The target is a DNA-binding protein of the MmcQ/YjbR family from the Terrabacteria group, possibly a single domain of it.

Target sequence: MHIAVLTALKEYCLAKKGARPDHPFGPQPLVIKVGSKMFALLGISNGVAFISLKCDPFLAESLRQQYPAVKPGYYLNKTHWNTIHIDGTISEEELKSMIDHSYELVYKKLTRAEKEALDAADAVPADEPTHGSADHE

The site spans strands and loops, where aromatic and aliphatic side chains lie among several lysines. A 67-residue minibinder meets it with two helices.

Starting binder: PLEVFLESLRDLIAFYPVQRRRAGSSRHKRRRVFRAFLDMVAEQLEDLRDDLRAEAIAAGLLPADDQ

In silico complex, binder last:
């Protein structure tokens, strides 16, 4: 059981620029998005923690041949997504590298407007308590 | 790429009814599950389109992207 690793990977994903969590299916899987697109899914299946990540198709096949813990993606296109079991056979550092790769692939496919919106949100917060008293505008 | 897409879609189709049932009678939860399902279908279609385009380019049926 590798819950501490799963938690660390979740935190690593959420530290990415513009990353945000979503729980559309209840407690799991946790979906992590940047802009309108998913780049990671995290959960537990049959007692095994997993993370699903997008990957260049050539690299994805290579990783599946190299690591028994790397499987074709469960719920997304199996050419472009891997599901990685968090079973201790792949180091946390290498898992983070796979997260970086997924984030980059997905970020590149965002529209220019989405990228600009992420850049604006990442800038110094401008916010203001607005008074709702729009009435005296 | 079509057979991989169909296999991938089959897994998603099996997953969705379970999640819809878990949402129960909550309209809000049912809407979220449905939207997430649509987003995942769209992701799979986009990946299929990219794969089919790559095949067409390799076969000389379309020009390569010129970016």
């Amino acid at each position: 059981m590798h819950i501490a690793v799963l938690t660390a990977l979740k935190e690593y994903c959420l530290a990415k620029k513009g990353a945000r969590p979503d729980h559309p299916f209840g407690p799991q899987p946790l979906v992590i998005k940047v802009g309108s697109k998913m780049f990671a899914l995290l959960g537990i299946s049959n007692g095994v923690a997993f993370i699903s990540l997008k990957c260049d198709p050539f690299l994805a096949e290579s990783l599946r041949q190299q690591y028994p813990a790397v499987k074709p993606g469960y719920y997304l296109n199996k050419t472009h997504w891997n599901t990685i079991h968090i079973d201790g056979t792949i180091s946390e550092e290498e898992l983070k590298s796979m997260i970086d790769h997924s984030y980059e692939l997905v970020y590149k496919k965002l529209t220019r407007a989405e990228k600009e919106a992420l850049d604006a949100a990442d800038a110094v917060p401008a916010d203001e308590p607005t008074h709702g008293s729009a009435d005296h505008e | 790429p079509l057979e991989v897409f169909l296999e991938s879609l089959r897994d998603l189709i099996a997953f969705y009814p379970v999640q819809r049932r878990r949402a129960g009678s909550s309209r809000h939860k049912r809407r979220r599950v449905f939207r997430a399902f649509l987003d995942m279908v769209a992701e799979q279609l986009e990946d299929l389109r990219d794969d089919l385009r790559a095949e067409a380019i390799a076969a000389g049926l379309l020009p390569a992207d010129d970016q």

All structures and effects on binding described here are computed predictions, not laboratory measurements. Each step applies mutations to the running best binder.

Step 1 changes lysine 29 to alanine and glutamate 43 to aspartate, both in helix 2. Lys29 has no steady contact, while Glu43 rests on target Met38. The predicted interaction benefits, and both mutations are carried forward. Ala29 stays free, but Asp43 keeps the Met38 contact, forms a salt bridge with target Lys54, and touches and hydrogen-bonds to target Trp81. The shorter acid plausibly fits these partners better, although its effect is not isolated.

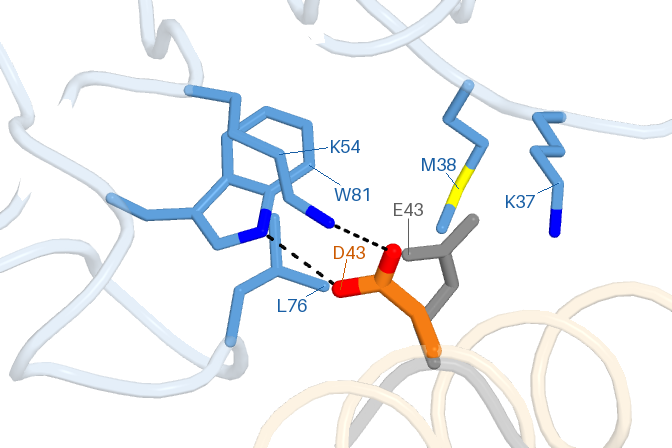
Glutamate 43 to aspartate near target Met38, Lys54 and Trp81, with the old side chain gray, the new one orange and target residues blue. In every panel, a dashed line is a polar contact in that particular model; the discussion ignores those that don't recur across predictions.

Step 2 changes aspartate 43 to threonine and aspartate 51 to glutamate. Asp43 holds the contacts just described, and Asp51, further along helix 2, hydrogen-bonds to target His80. Predicted binding moves downward. Thr43 touches target Leu76 and Trp81, and Glu51 touches target Thr79 and His80, but neither keeps its predecessor's polar bonds, which may explain the decline.

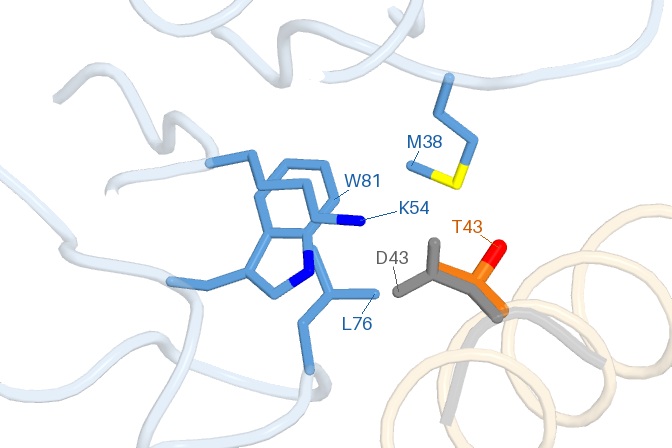
Aspartate 43 to threonine near target Lys54, Leu76 and Trp81.

Step 3 changes glutamine 44 to tryptophan and aspartate 47 to histidine in helix 2. Gln44 hydrogen-bonds to the target's Tyr75 backbone and lies against Leu76, while Asp47 pairs with target Lys54. The variant is expected to bind less avidly than the running best. Trp44 contacts target Asn77 instead, and His47 offers Lys54 a hydrogen bond in place of a salt bridge. Either loss could matter.

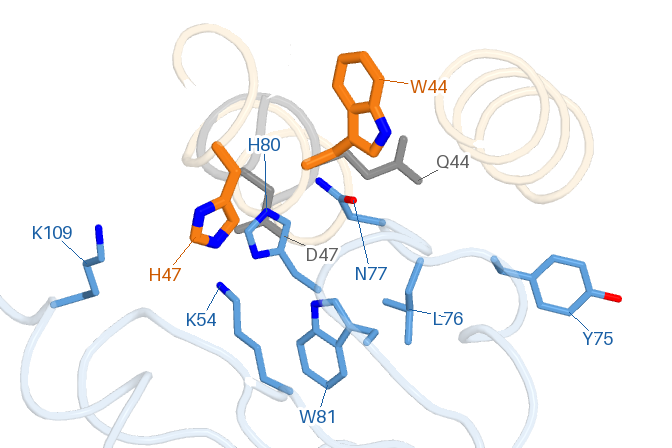
Glutamine 44 to tryptophan and aspartate 47 to histidine near target Lys54, Tyr75 and Asn77.

Step 4 changes phenylalanine 15 to arginine, aspartate 47 to glutamate and aspartate 51 to tyrosine. Phe15, in helix 1, sits against target Phe25 and Tyr75, and the acids engage target Lys54 and His80. Under these mutations, predicted binding is far worse. The binder cannot be placed reliably, so new contacts are unknown, though a charge in that aromatic patch is a plausible liability.

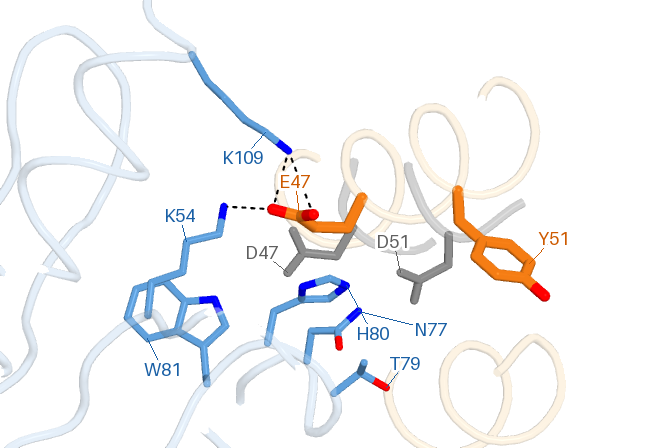
Aspartate 47 to glutamate and aspartate 51 to tyrosine near target Lys54 and His80.

Step 5 changes aspartates 11, 39 and 43 to glutamate. They form salt bridges with target Lys78, Lys33 and Lys54, respectively. The binder is predicted to be neither tighter nor looser, and the running best stands. Glu11 and Glu39 keep their partners, and Glu11 also reaches the target's Tyr75 backbone. Glu43 trades target Lys54 and Trp81 for Lys37, so gains and losses may cancel.

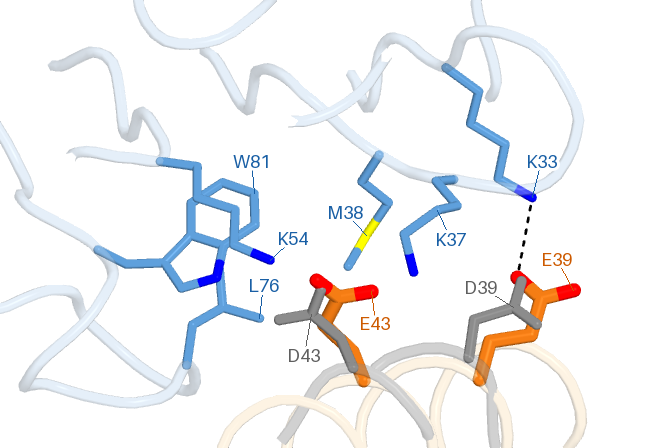
Aspartates 39 and 43 to glutamate near target Lys33, Lys37 and Lys54.

Step 6 changes glutamate 7 to aspartate and leucine 12 to valine in helix 1. Glu7 leans on target Lys78, and Leu12 grazes target Tyr75. In a word, the prediction is worse. Val12 settles against Tyr75, but Asp7 scarcely reaches Lys78 and binder Met40 loses target Leu76. The lost packing may outweigh the gain.

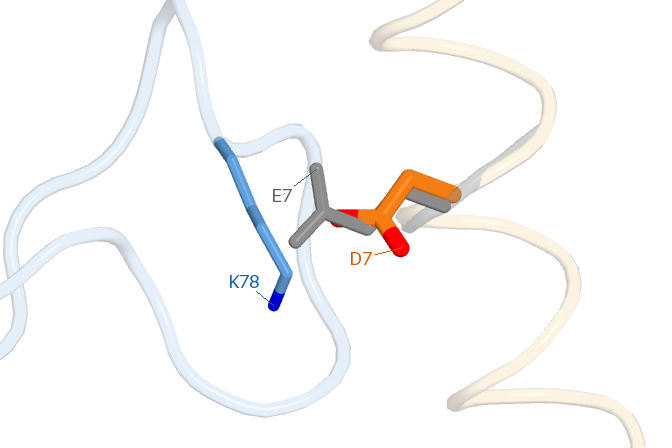
Glutamate 7 to aspartate beside target Lys78.

Step 7 changes leucine 6 to arginine and aspartate 39 to glutamate. Leu6 has no lasting contact, and Asp39 pairs with target Lys33. The modelled interaction benefits, and both mutations are kept. Arg6 stays off the target, while Glu39 retains its salt bridge and approaches the like charge of target Asp22. These contacts do not explain the gain.

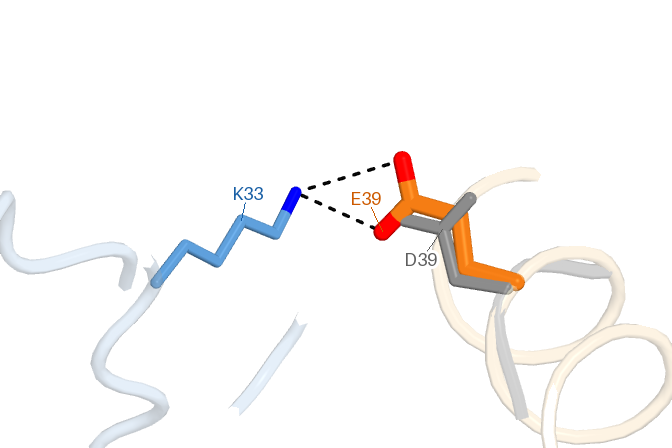
Aspartate 39 to glutamate beside target Lys33.

Step 8 changes alanine 59 to glutamate in helix 2 and leucine 62 to glutamate in the following loop. Neither old residue steadily touches the target. Predicted binding shows no clear movement, and the mutations are dropped. Both glutamates also lack partners, which probably accounts for the neutral result.

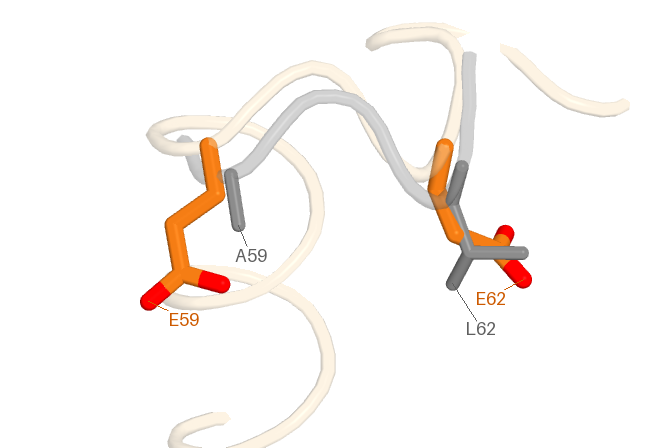
Alanine 59 and leucine 62 to glutamate, with no target residue close enough to draw.

Step 9 changes leucine 12 to asparagine, glutamate 46 to aspartate and aspartate 51 to glutamine. The old residues contact target Tyr75, Lys37 and His80, respectively. The variant is expected to bind far less avidly. Asp46 and Gln51 keep their polar bonds, and Asn12 bonds to the Tyr75 backbone. However, binder Gln44 loses its own bond there, and binder Val33 and Asp43 come off target Phe25 and Met38. These indirect losses may be responsible.

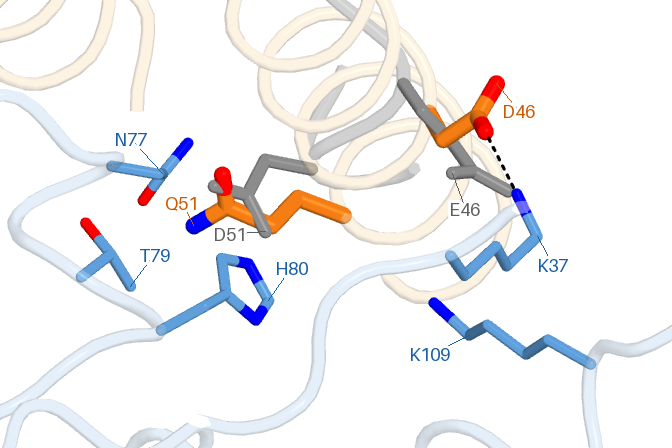
Glutamate 46 to aspartate and aspartate 51 to glutamine near target Lys37 and His80.

Step 10 changes aspartate 43 to arginine and aspartate 51 to glutamate. Asp43 engages target Met38, Lys54 and Trp81, and Asp51 engages target His80. Under this pair, computed binding is far worse. No reliable arrangement emerges, but a long cation beside Lys54 would likely bring repulsion and crowding.

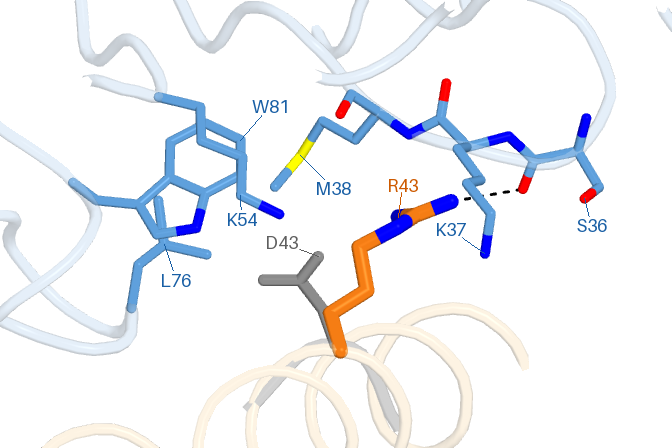
Aspartate 43 to arginine near target Lys37, Lys54 and Trp81.

Step 11 changes alanine 36 to leucine and glutamine 44 to valine. Ala36, in helix 2, nestles against target Pro24 and Phe25, and Gln44 bonds to the target's Tyr75 backbone. The pair is predicted to make a far looser binder. Leu36 additionally reaches target Val31, while Val44 keeps target Leu76 but has no side-chain group for hydrogen bonding. The missing bond or the added bulk could be at fault.

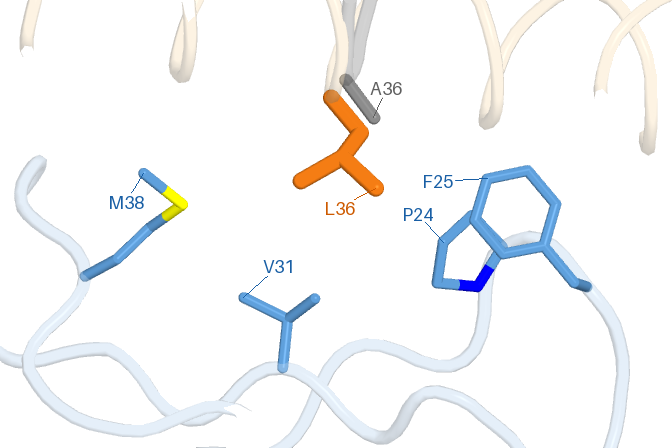
Alanine 36 to leucine near target Pro24, Phe25 and Val31.

Step 12 changes aspartate 11 to glutamate, arginine 20 to methionine and alanine 59 to serine. Only Asp11, in helix 1, has steady partners, target Tyr75 and Lys78. In a word, the prediction is neutral, and the running best stands. Glu11 keeps both partners and adds a bond to the Tyr75 backbone, while the others remain free. Either acid seems to serve here.

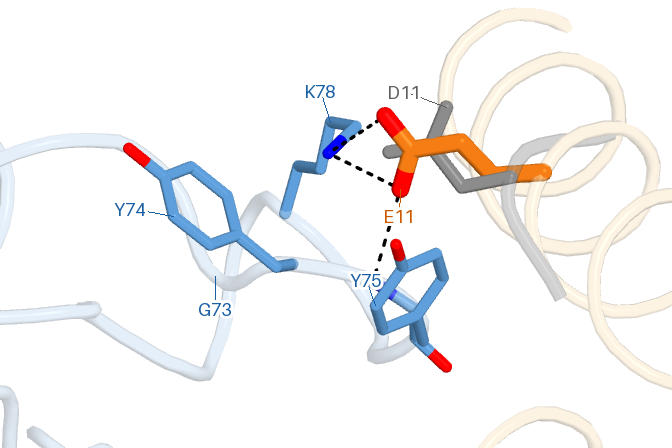
Aspartate 11 to glutamate near target Tyr75 and Lys78.

Step 13 changes glutamine 44 to tryptophan and aspartate 51 to serine. The old residues bond to the target's Tyr75 backbone and His80, respectively. The predicted interaction suffers greatly. Ser51 preserves its hydrogen bond, but Trp44 only rests on target Asn77, and binder Met40 loses target Leu76. That loss also accompanies Trp44 in step 3, suggesting that the large ring disturbs neighbouring packing.

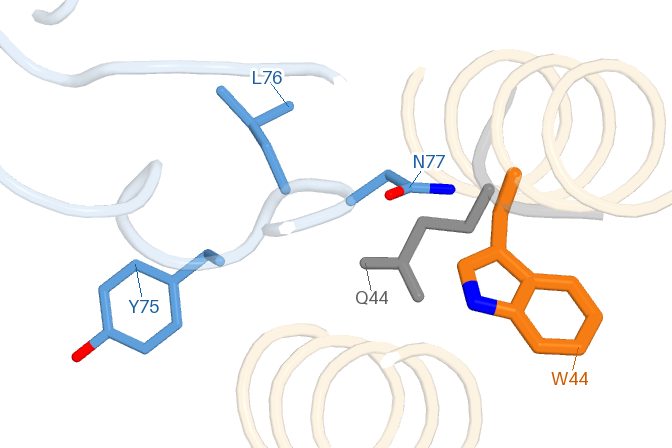
Glutamine 44 to tryptophan near target Tyr75, Leu76 and Asn77.

Step 14 changes valine 33 to methionine, glutamine 44 to arginine and leucine 48 to threonine in helix 2. Val33 touches target Phe25, Gln44 holds target Tyr75 and Leu76, and Leu48 brushes target Asn77. Predicted binding moves sharply downward. Met33 and Arg44 reproduce the old contacts, Thr48 has none, and binder Val4 and Ser8 release target Lys78. Helix 1 may have shifted, and the bond from position 44 appears insufficient by itself.

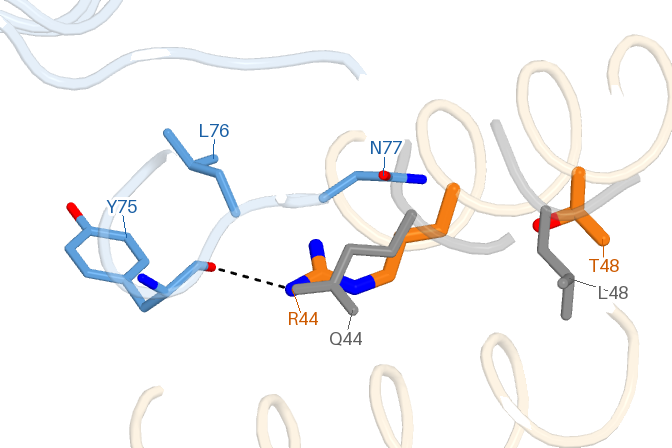
Glutamine 44 to arginine and leucine 48 to threonine near target Tyr75, Leu76 and Asn77.

Step 15 changes leucine 48 to tyrosine and aspartate 51 to histidine. Leu48 skims target Asn77, and Asp51 bonds to target His80. The variant is expected to bind far less avidly. Tyr48 remains marginal and His51 finds no steady partner, so the rings likely add bulk while sacrificing a useful hydrogen bond.

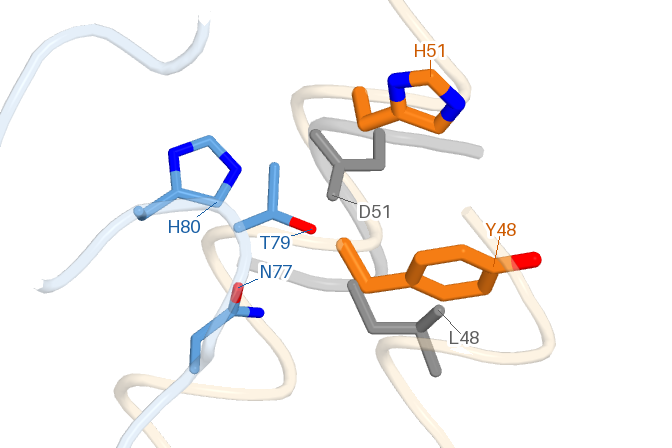
Leucine 48 to tyrosine and aspartate 51 to histidine near target Asn77 and His80.

Step 16 changes proline 17 to arginine in helix 1, and arginine 27 to proline and aspartate 51 to serine in helix 2. Only Asp51 has a steady partner, target His80. Under these mutations, predicted binding is better, and all are kept. Ser51 retains the hydrogen bond, binder Asp47 gains bonds to target His80 and Trp81, and binder Phe15 reaches target Pro29, although binder Asp43 packs less against Trp81. Arg17 and Pro27 make no steady contact. The small serine may let helix 2 settle, or relocating the proline may favor the fold; these effects cannot be separated.

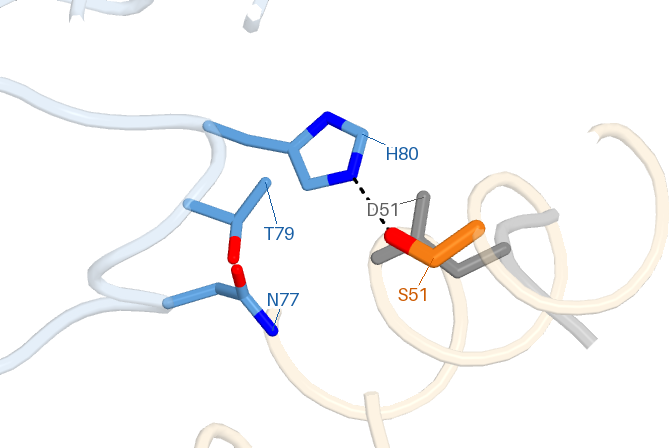
Aspartate 51 to serine near target Asn77, Thr79 and His80.

The overall best design combines steps 1, 7 and 16. It is predicted to bind far better than the starting design, with a confidently modelled interface.

Final binder: PLEVFRESLRDLIAFYRVQRRRAGSSPHARRRVFRAFLEMVADQLEDLRDSLRAEAIAAGLLPADDQ

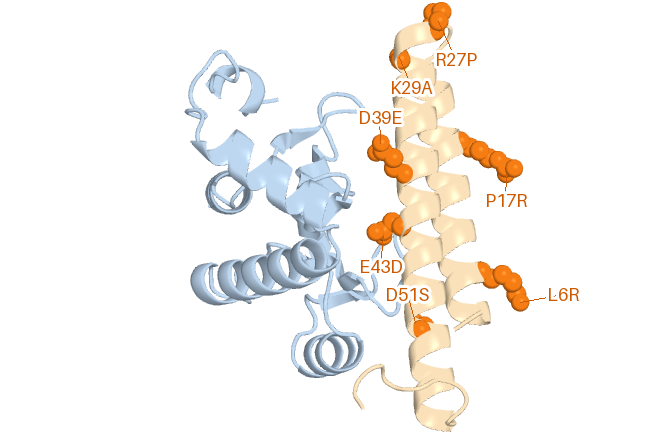
The final complex, with the target pale blue, the binder pale orange and side chains that differ from the start as orange spheres.

For this target, the predictions favor a hydrophobic centre in which binder Phe15, Val33, a small Ala36 and Met40 surround target Phe25, with Met40 extending to target Met38, Tyr75 and Leu76. Around it they favor acids at binder positions 11, 39, 46, 47 and 50, facing target Lys78, Lys33, Lys37, Lys54 and Lys109, respectively. They also favor aspartate at 43 for target Trp81, glutamine at 44 for the target's Tyr75 backbone, and a small hydrogen-bonding residue at 51 for target His80. Because the mutations come in groups, individual blame is inferred, but the predictions argue against arginine at 15 or 43, replacing Gln44, larger side chains at 51, and loosening the hold of helix 1 on target Lys78.